Editing an antibody Fv against a bacterial DUF1272 domain-containing protein

The target is a bacterial DUF1272 domain-containing protein: MTELKSTLTCPKCREASTETMPTNACRFFYDCPHCSEKLRPLAGDCCVFCSYGDVPCPPIQEARANGTPAKCC

The starting Fv, numbered sequentially along each chain, is: VH: QVQLVQSGAEVKKPGASVKVSCKASGYTSTKYFMNWMRQAPGQGLEWMGWIDTVDGSTKYADKFQGRVTFTLDTSISTAYMELSRLRSDDTAVYYCARGPSMPSTYLLYWGQGTLVTVSS VL: DVVMTQSPLSLPVTLGQPASISCRSSQSLVNINGITKLHWYLQKPGQSPQLLIYKASNRASGVPDRFSGSGSGTDFTLKISRVEAEDVGVYYCMQSLGPTSTFGQGTKLEIK

The two are predicted to dock like this:
Amino acid sequence: MTELKSTLTCPKCREASTETMPTNACRFFYDCPHCSEKLRPLAGDCCVFCSYGDVPCPPIQEARANGTPAKCC
Amino acid sequence: QVQLVQSGAEVKKPGASVKVSCKASGYTSTKYFMNWMRQAPGQGLEWMGWIDTVDGSTKYADKFQGRVTFTLDTSISTAYMELSRLRSDDTAVYYCARGPSMPSTYLLYWGQGTLVTVSS
Amino acid sequence: DVVMTQSPLSLPVTLGQPASISCRSSQSLVNINGITKLHWYLQKPGQSPQLLIYKASNRASGVPDRFSGSGSGTDFTLKISRVEAEDVGVYYCMQSLGPTSTFGQGTKLEIK
Repeated sequence: MTELKSTLTCPKCREASTETMPTNACRFFYDCPHCSEKLRPLAGDCCVFCSYGDVPCPPIQEARANGTPAKCC
Repeated sequence: QVQLVQSGAEVKKPGASVKVSCKASGYTSTKYFMNWMRQAPGQGLEWMGWIDTVDGSTKYADKFQGRVTFTLDTSISTAYMELSRLRSDDTAVYYCARGPSMPSTYLLYWGQGTLVTVSS
Repeated sequence: DVVMTQSPLSLPVTLGQPASISCRSSQSLVNINGITKLHWYLQKPGQSPQLLIYKASNRASGVPDRFSGSGSGTDFTLKISRVEAEDVGVYYCMQSLGPTSTFGQGTKLEIK
């Protein structure tokens, strides 16, 4: 039901990285393993996975499944 | 299915600028790289750069750095390419193209092309 | 910057015969995840380019199985097992490794 893997796409180098998302913490900083670009969430997003990933972070997924407002990590 | 529809042909004088639009339609991912290419008459395809629809980041081919600007208007699903200080060797058909979704970087969907003619 | 070199640049072929187009890159096109970032396009006369093969060997939807791609690293081949009249046009390889993309010069396929 809740996906724990998300594939991030770097906005600088276009390379993809598949990461296992924490279930009880926000990943607010992410260093691209290919080009070292430091990623931060876009304004209004909880975590780097919500901005740059193909799967949002687990708290957002769970809120959507339950029809409840999500609180960022 | 995705369709990319570009703005119509343009005739410009040297020194002017041109702005070509590329409107996306169809339901698909909103996370992709919109690429721009050109093709001078009788010549091959030339990659100009891309814009990342997630954060508006751009990459321009070195040849065009300083003369080209890519922008997005996400409210109308439209990307733009503006080329400034036009000269006669900028006469070409300009294409937009994109993949199905990030992280794909191959070009699955292509616009119909926009002829830009630069002449006195 | 990656240089892409196609050969031949002109390819006259008899209908029904096989054709082969080579593409060579100045550096490996395999990314950190082991994915090959080499793609093939066909531009038929008067049309926009269309995707034929992505990631070296995957046929795009609707592309006939007489088209195949192979190779790895720096040397790539597009093969047409039996050329048909609708295959006429210019074939391009393209690399998309990292932040930039580069097209080959194109190979014009013509019927003899």

Every structure and binding effect described here is a computed prediction, and none has been measured.

The first candidate is H:P103A (H: and L: mark the heavy and light chains, and target residues have no prefix). This CDR-H3 proline rests against the target's T9 and A16. The predicted interaction loses much of its strength against the parent, the best design so far. The model cannot place the variant reliably, so its contacts are unknown, and the proline stays.

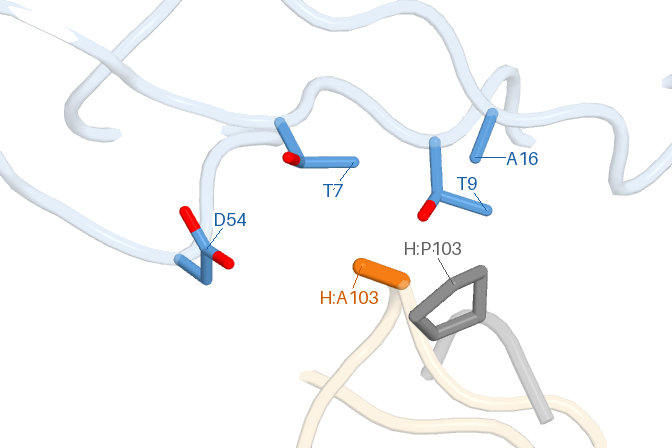
H:P103A is shown with the old side chain in gray, the new one in orange, and target residues T7, T9, A16 and D54 in blue. Only one of the repeated predictions is pictured each time, with dashes for its possible hydrogen bonds; only those that persist from model to model count as bonds in the text.

L:N33Y replaces a CDR-L1 asparagine that hydrogen bonds to the backbone of A16. The target is predicted to find this candidate a looser partner. No dependable pose emerges, but a long aromatic side chain probably cannot reproduce the short amide's bond.

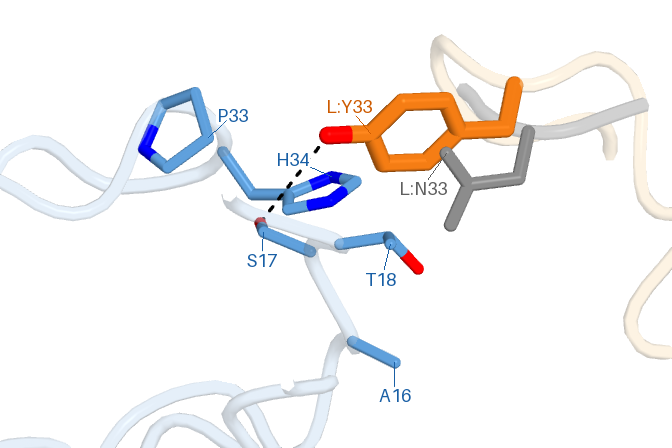
L:N33Y is shown with target residues A16, S17, T18, P33 and H34.

L:G98A adds a methyl group to a CDR-L3 glycine whose backbone hydrogen bonds to R14 and E15. Predicted affinity falls sharply, and the binding geometry is uncertain. Alanine has the same backbone bonding groups, so the likely trouble is crowding or a change in loop shape.

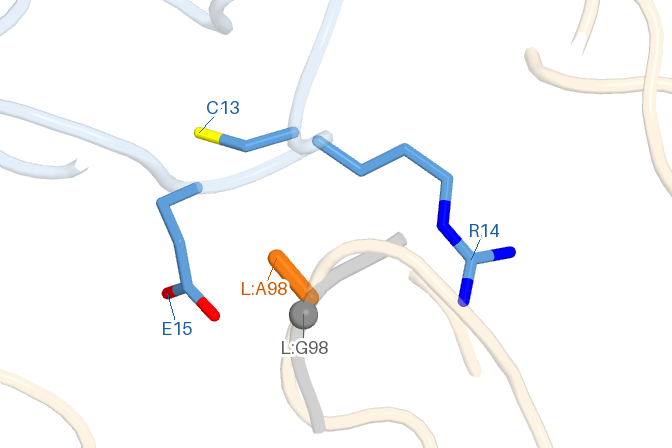
L:G98A is shown with target residues C13, R14 and E15.

L:G98D puts an acid at the same contact with R14 and E15. The modelled interaction is far weaker than the parent's, with no settled pose. Aspartate could in principle pair with R14, but it also brings bulk and a negative charge close to E15.

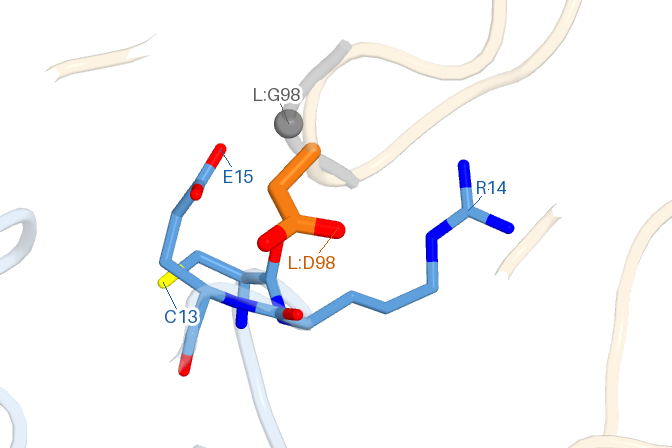
L:G98D is laid onto the parent's pose beside target residues C13, R14 and E15.

L:S101R changes a CDR-L3 serine that hydrogen bonds to R14. The target is expected to find this a much looser partner. The new contacts are unresolved, though a long cation beside the target's arginine plausibly causes both repulsion and crowding.

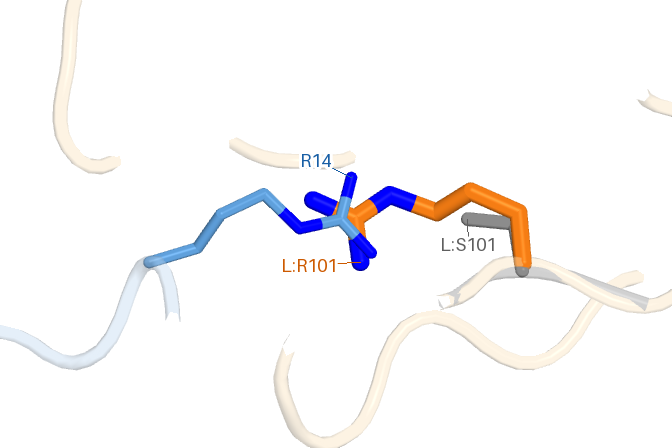
L:S101R is laid onto the parent's pose beside target residue R14.

L:G98L gives a hydrophobic side chain to the glycine that holds R14 and E15. Computed affinity drops steeply, and no reliable pose is found. Leucine is uncharged, which suggests that charge alone does not account for the aspartate result.

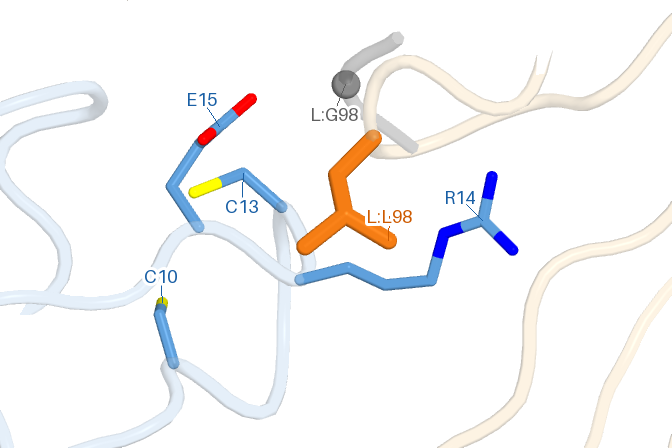
L:G98L is overlaid on the parent's pose with target residues C10, C13, R14 and E15.

L:N33D turns the amide that bonds to the A16 backbone into a carboxylate. The predicted interaction weakens greatly, leaving the pose in doubt. Aspartate has nearly the shape of asparagine, but its side chain cannot donate a hydrogen bond, so the lost donor or the added charge may be responsible.

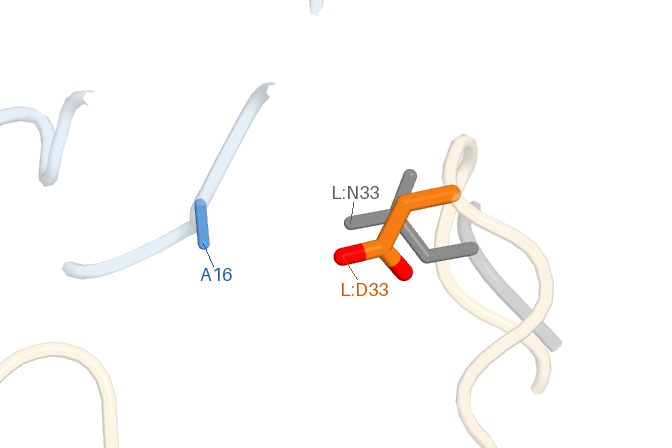
L:N33D is shown with target residue A16.

L:N33P replaces the same partner of A16 with proline. The model makes this a looser partner than the parent, by less than with aspartate. Its placement is uncertain, but proline removes the amide and restricts the backbone, and either could matter.

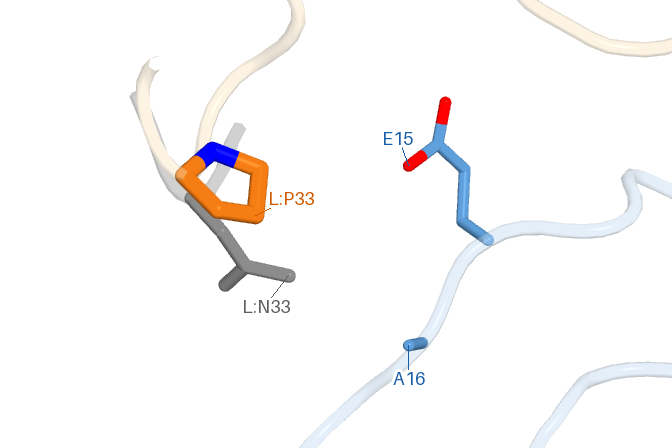
L:N33P is shown with target residues E15 and A16.

L:G98Y sets an aromatic ring on the glycine bonded to R14 and E15. Predicted affinity falls far below the parent's. There is no trustworthy pose, but a site that seems to reject a methyl group is unlikely to accommodate a ring.

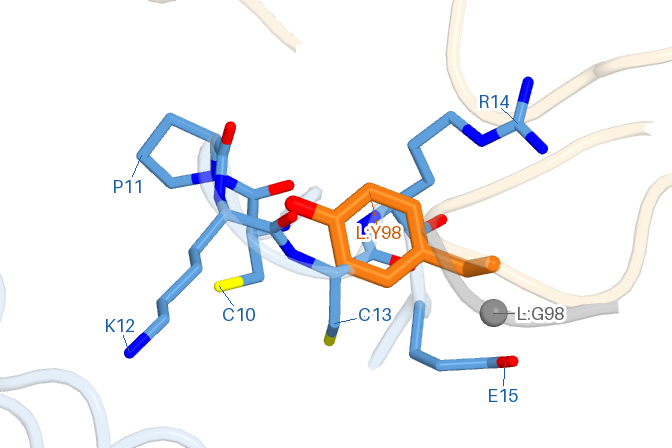
L:G98Y is overlaid on the parent's pose with target residues C10 through E15.

L:N33V exchanges the asparagine at the A16 backbone for a branched hydrophobic residue. The computed interaction loses a great deal of strength, and its contacts cannot be assigned. Four chemically different replacements have now fallen short, which points to the amide itself as the useful feature.

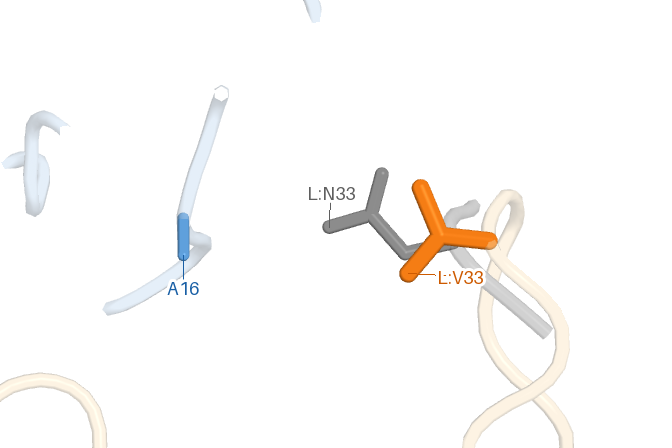
L:N33V is laid onto the parent's pose beside target residue A16.

L:N31R alters the CDR-L1 asparagine that hydrogen bonds to E15. The target is predicted to hold this candidate much more loosely, and the model settles on no clear arrangement. Opposite charges pair well only when geometry allows, and arginine may be too long for a gap that asparagine spans.

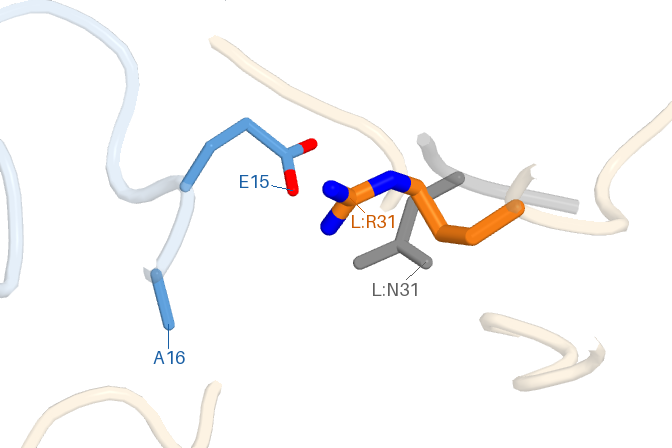
L:N31R is overlaid on the parent's pose with target residues E15 and A16.

L:N31K offers E15 a lysine in place of that asparagine. Modelled affinity falls heavily, again without a dependable pose. With both long cations faring alike, a short, well-placed hydrogen bond seems more valuable here than complementary charge.

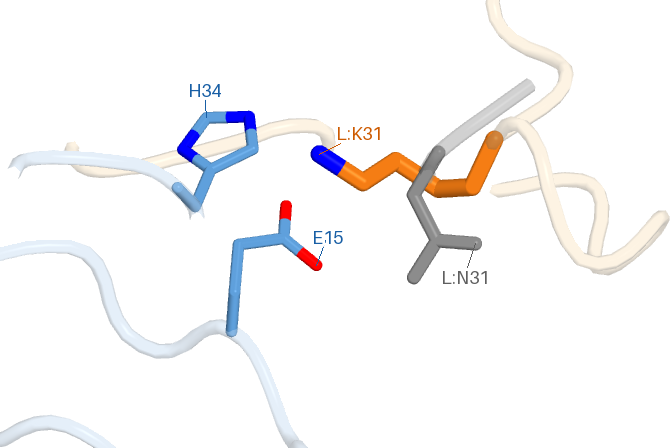
L:N31K is overlaid on the parent's pose with target residues E15 and H34.

H:P103L puts a larger hydrophobic residue where proline meets T9 and A16. The predicted interaction loses strength, though less than with alanine. Leucine may replace some of the ring's packing, but the pose is too uncertain to tell. The parent is still the starting design.

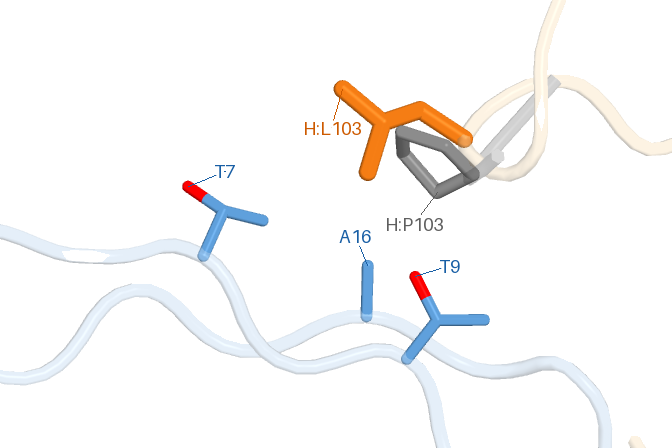
H:P103L is shown with target residues T7, T9 and A16.

H:S104D changes a CDR-H3 serine that has no consistent contact with the target. The target is predicted to find this a tighter partner, and it becomes the parent. The aspartate makes no lasting target contact either, but the backbone of L:S96 gains a hydrogen bond to R14. The effect is probably indirect, perhaps through a shift in the neighboring loops or a more attractive charge environment for the arginine.

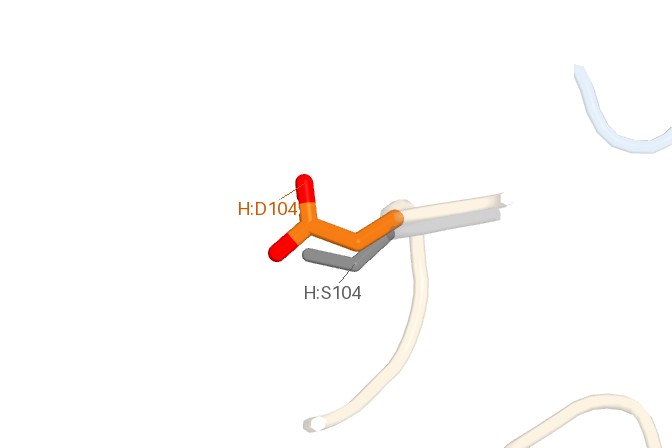
H:S104D is shown with no target residue close enough to be drawn.

H:P103S, made on this new parent, replaces the proline lying against T9 and A16 with a small polar residue. Predicted affinity stays about level, and the edit is not carried forward. Serine only grazes T7, T9 and A16, and the bond from L:S96 to R14 disappears. These contacts do not explain why serine is tolerated when alanine and leucine are not. H:D104 may cushion the change, but the other two are never tested alongside it.

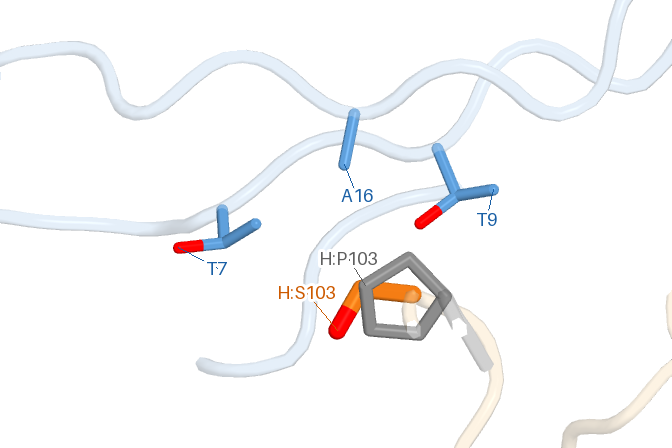
H:P103S is shown with target residues T7, T9 and A16.

L:G98F places phenylalanine at the glycine whose backbone binds R14 and E15. The modelled interaction is much weaker than the parent's, and no reliable complex emerges. Small, acidic, aliphatic and aromatic replacements all cost heavily, consistent with a need for glycine's minimal size or backbone freedom.

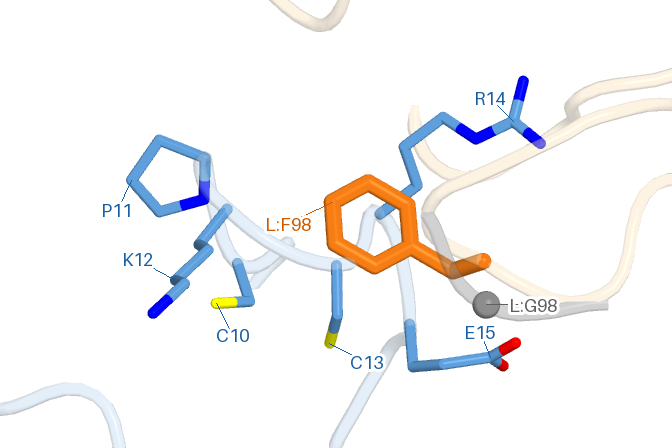
L:G98F is laid onto the parent's pose with target residues C10 through E15.

H:D52L replaces a CDR-H2 aspartate that sits against P11. Predicted affinity rises greatly, and the edit is kept. Leucine also contacts P11, whose nonpolar ring probably suits it better than a carboxylate that must shed water to pack there. Elsewhere, H:M102 gains contact with the target's Y52, H:P103 trades T9 for T7, and H:K31 loses its hydrogen bond to the S51 backbone. The gain may therefore reflect both better local chemistry and a small resettling of the interface.

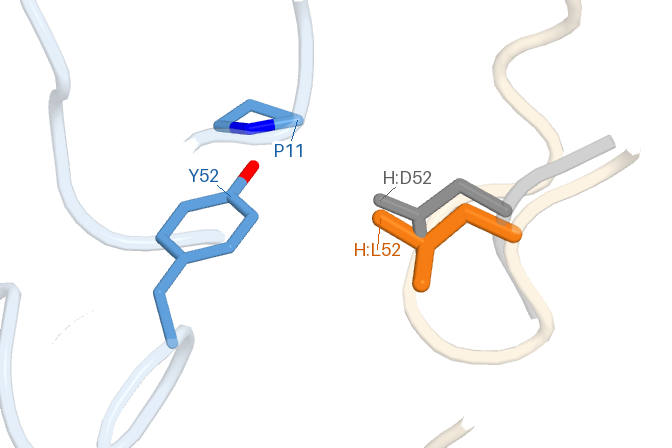
H:D52L is shown with target residues P11 and Y52.

The best design overall is H:D52L + H:S104D, with a confidently modelled interface and predicted binding far stronger than at the start: VH: QVQLVQSGAEVKKPGASVKVSCKASGYTSTKYFMNWMRQAPGQGLEWMGWILTVDGSTKYADKFQGRVTFTLDTSISTAYMELSRLRSDDTAVYYCARGPSMPDTYLLYWGQGTLVTVSS VL: DVVMTQSPLSLPVTLGQPASISCRSSQSLVNINGITKLHWYLQKPGQSPQLLIYKASNRASGVPDRFSGSGSGTDFTLKISRVEAEDVGVYYCMQSLGPTSTFGQGTKLEIK

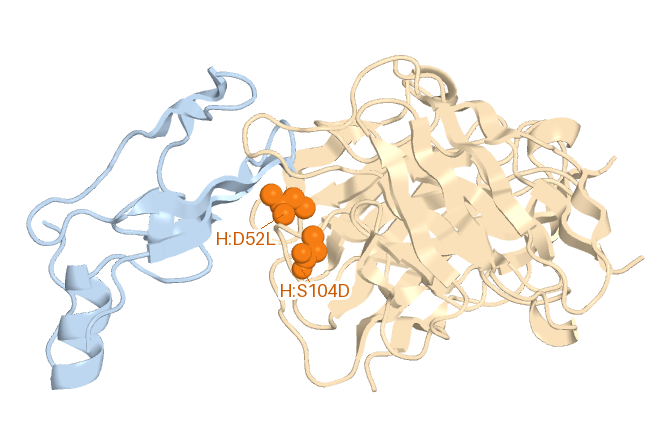
The final complex is shown with the target in pale blue, the binder in pale orange, and the side chains of H:D52L + H:S104D as orange spheres.

The predictions favor a binder that meets the target's R14 and E15 with closely fitted polar groups. In the final model, R14 hydrogen bonds to L:S101 and the backbones of L:S96, L:G98 and L:T100, while H:F33, H:W50 and H:T105 pack around it. E15 bonds to L:N31 and the L:G98 backbone and forms a salt bridge with L:K37. Among the light-chain residues tested, the preference is to keep L:G98, L:S101, L:N31 and L:N33, the last of which bonds to the target's H34 in the final model. The edits to avoid are any side chain at L:G98, long cations at L:N31 or L:S101, and loss of the L:N33 amide.

On the heavy chain, the predictions favor nonpolar packing, with leucine at H:52 against P11, and they favor aspartate at H:104 just outside the contact surface. Proline suits H:103, where serine is tolerated alongside H:D104, while alanine and leucine weaken predicted binding in the starting design. H:V54, H:D55 and H:M102 engage the target's Y52, and H:K31 bonds to the backbone beside it, but these positions are never edited, so their best side chains remain unknown.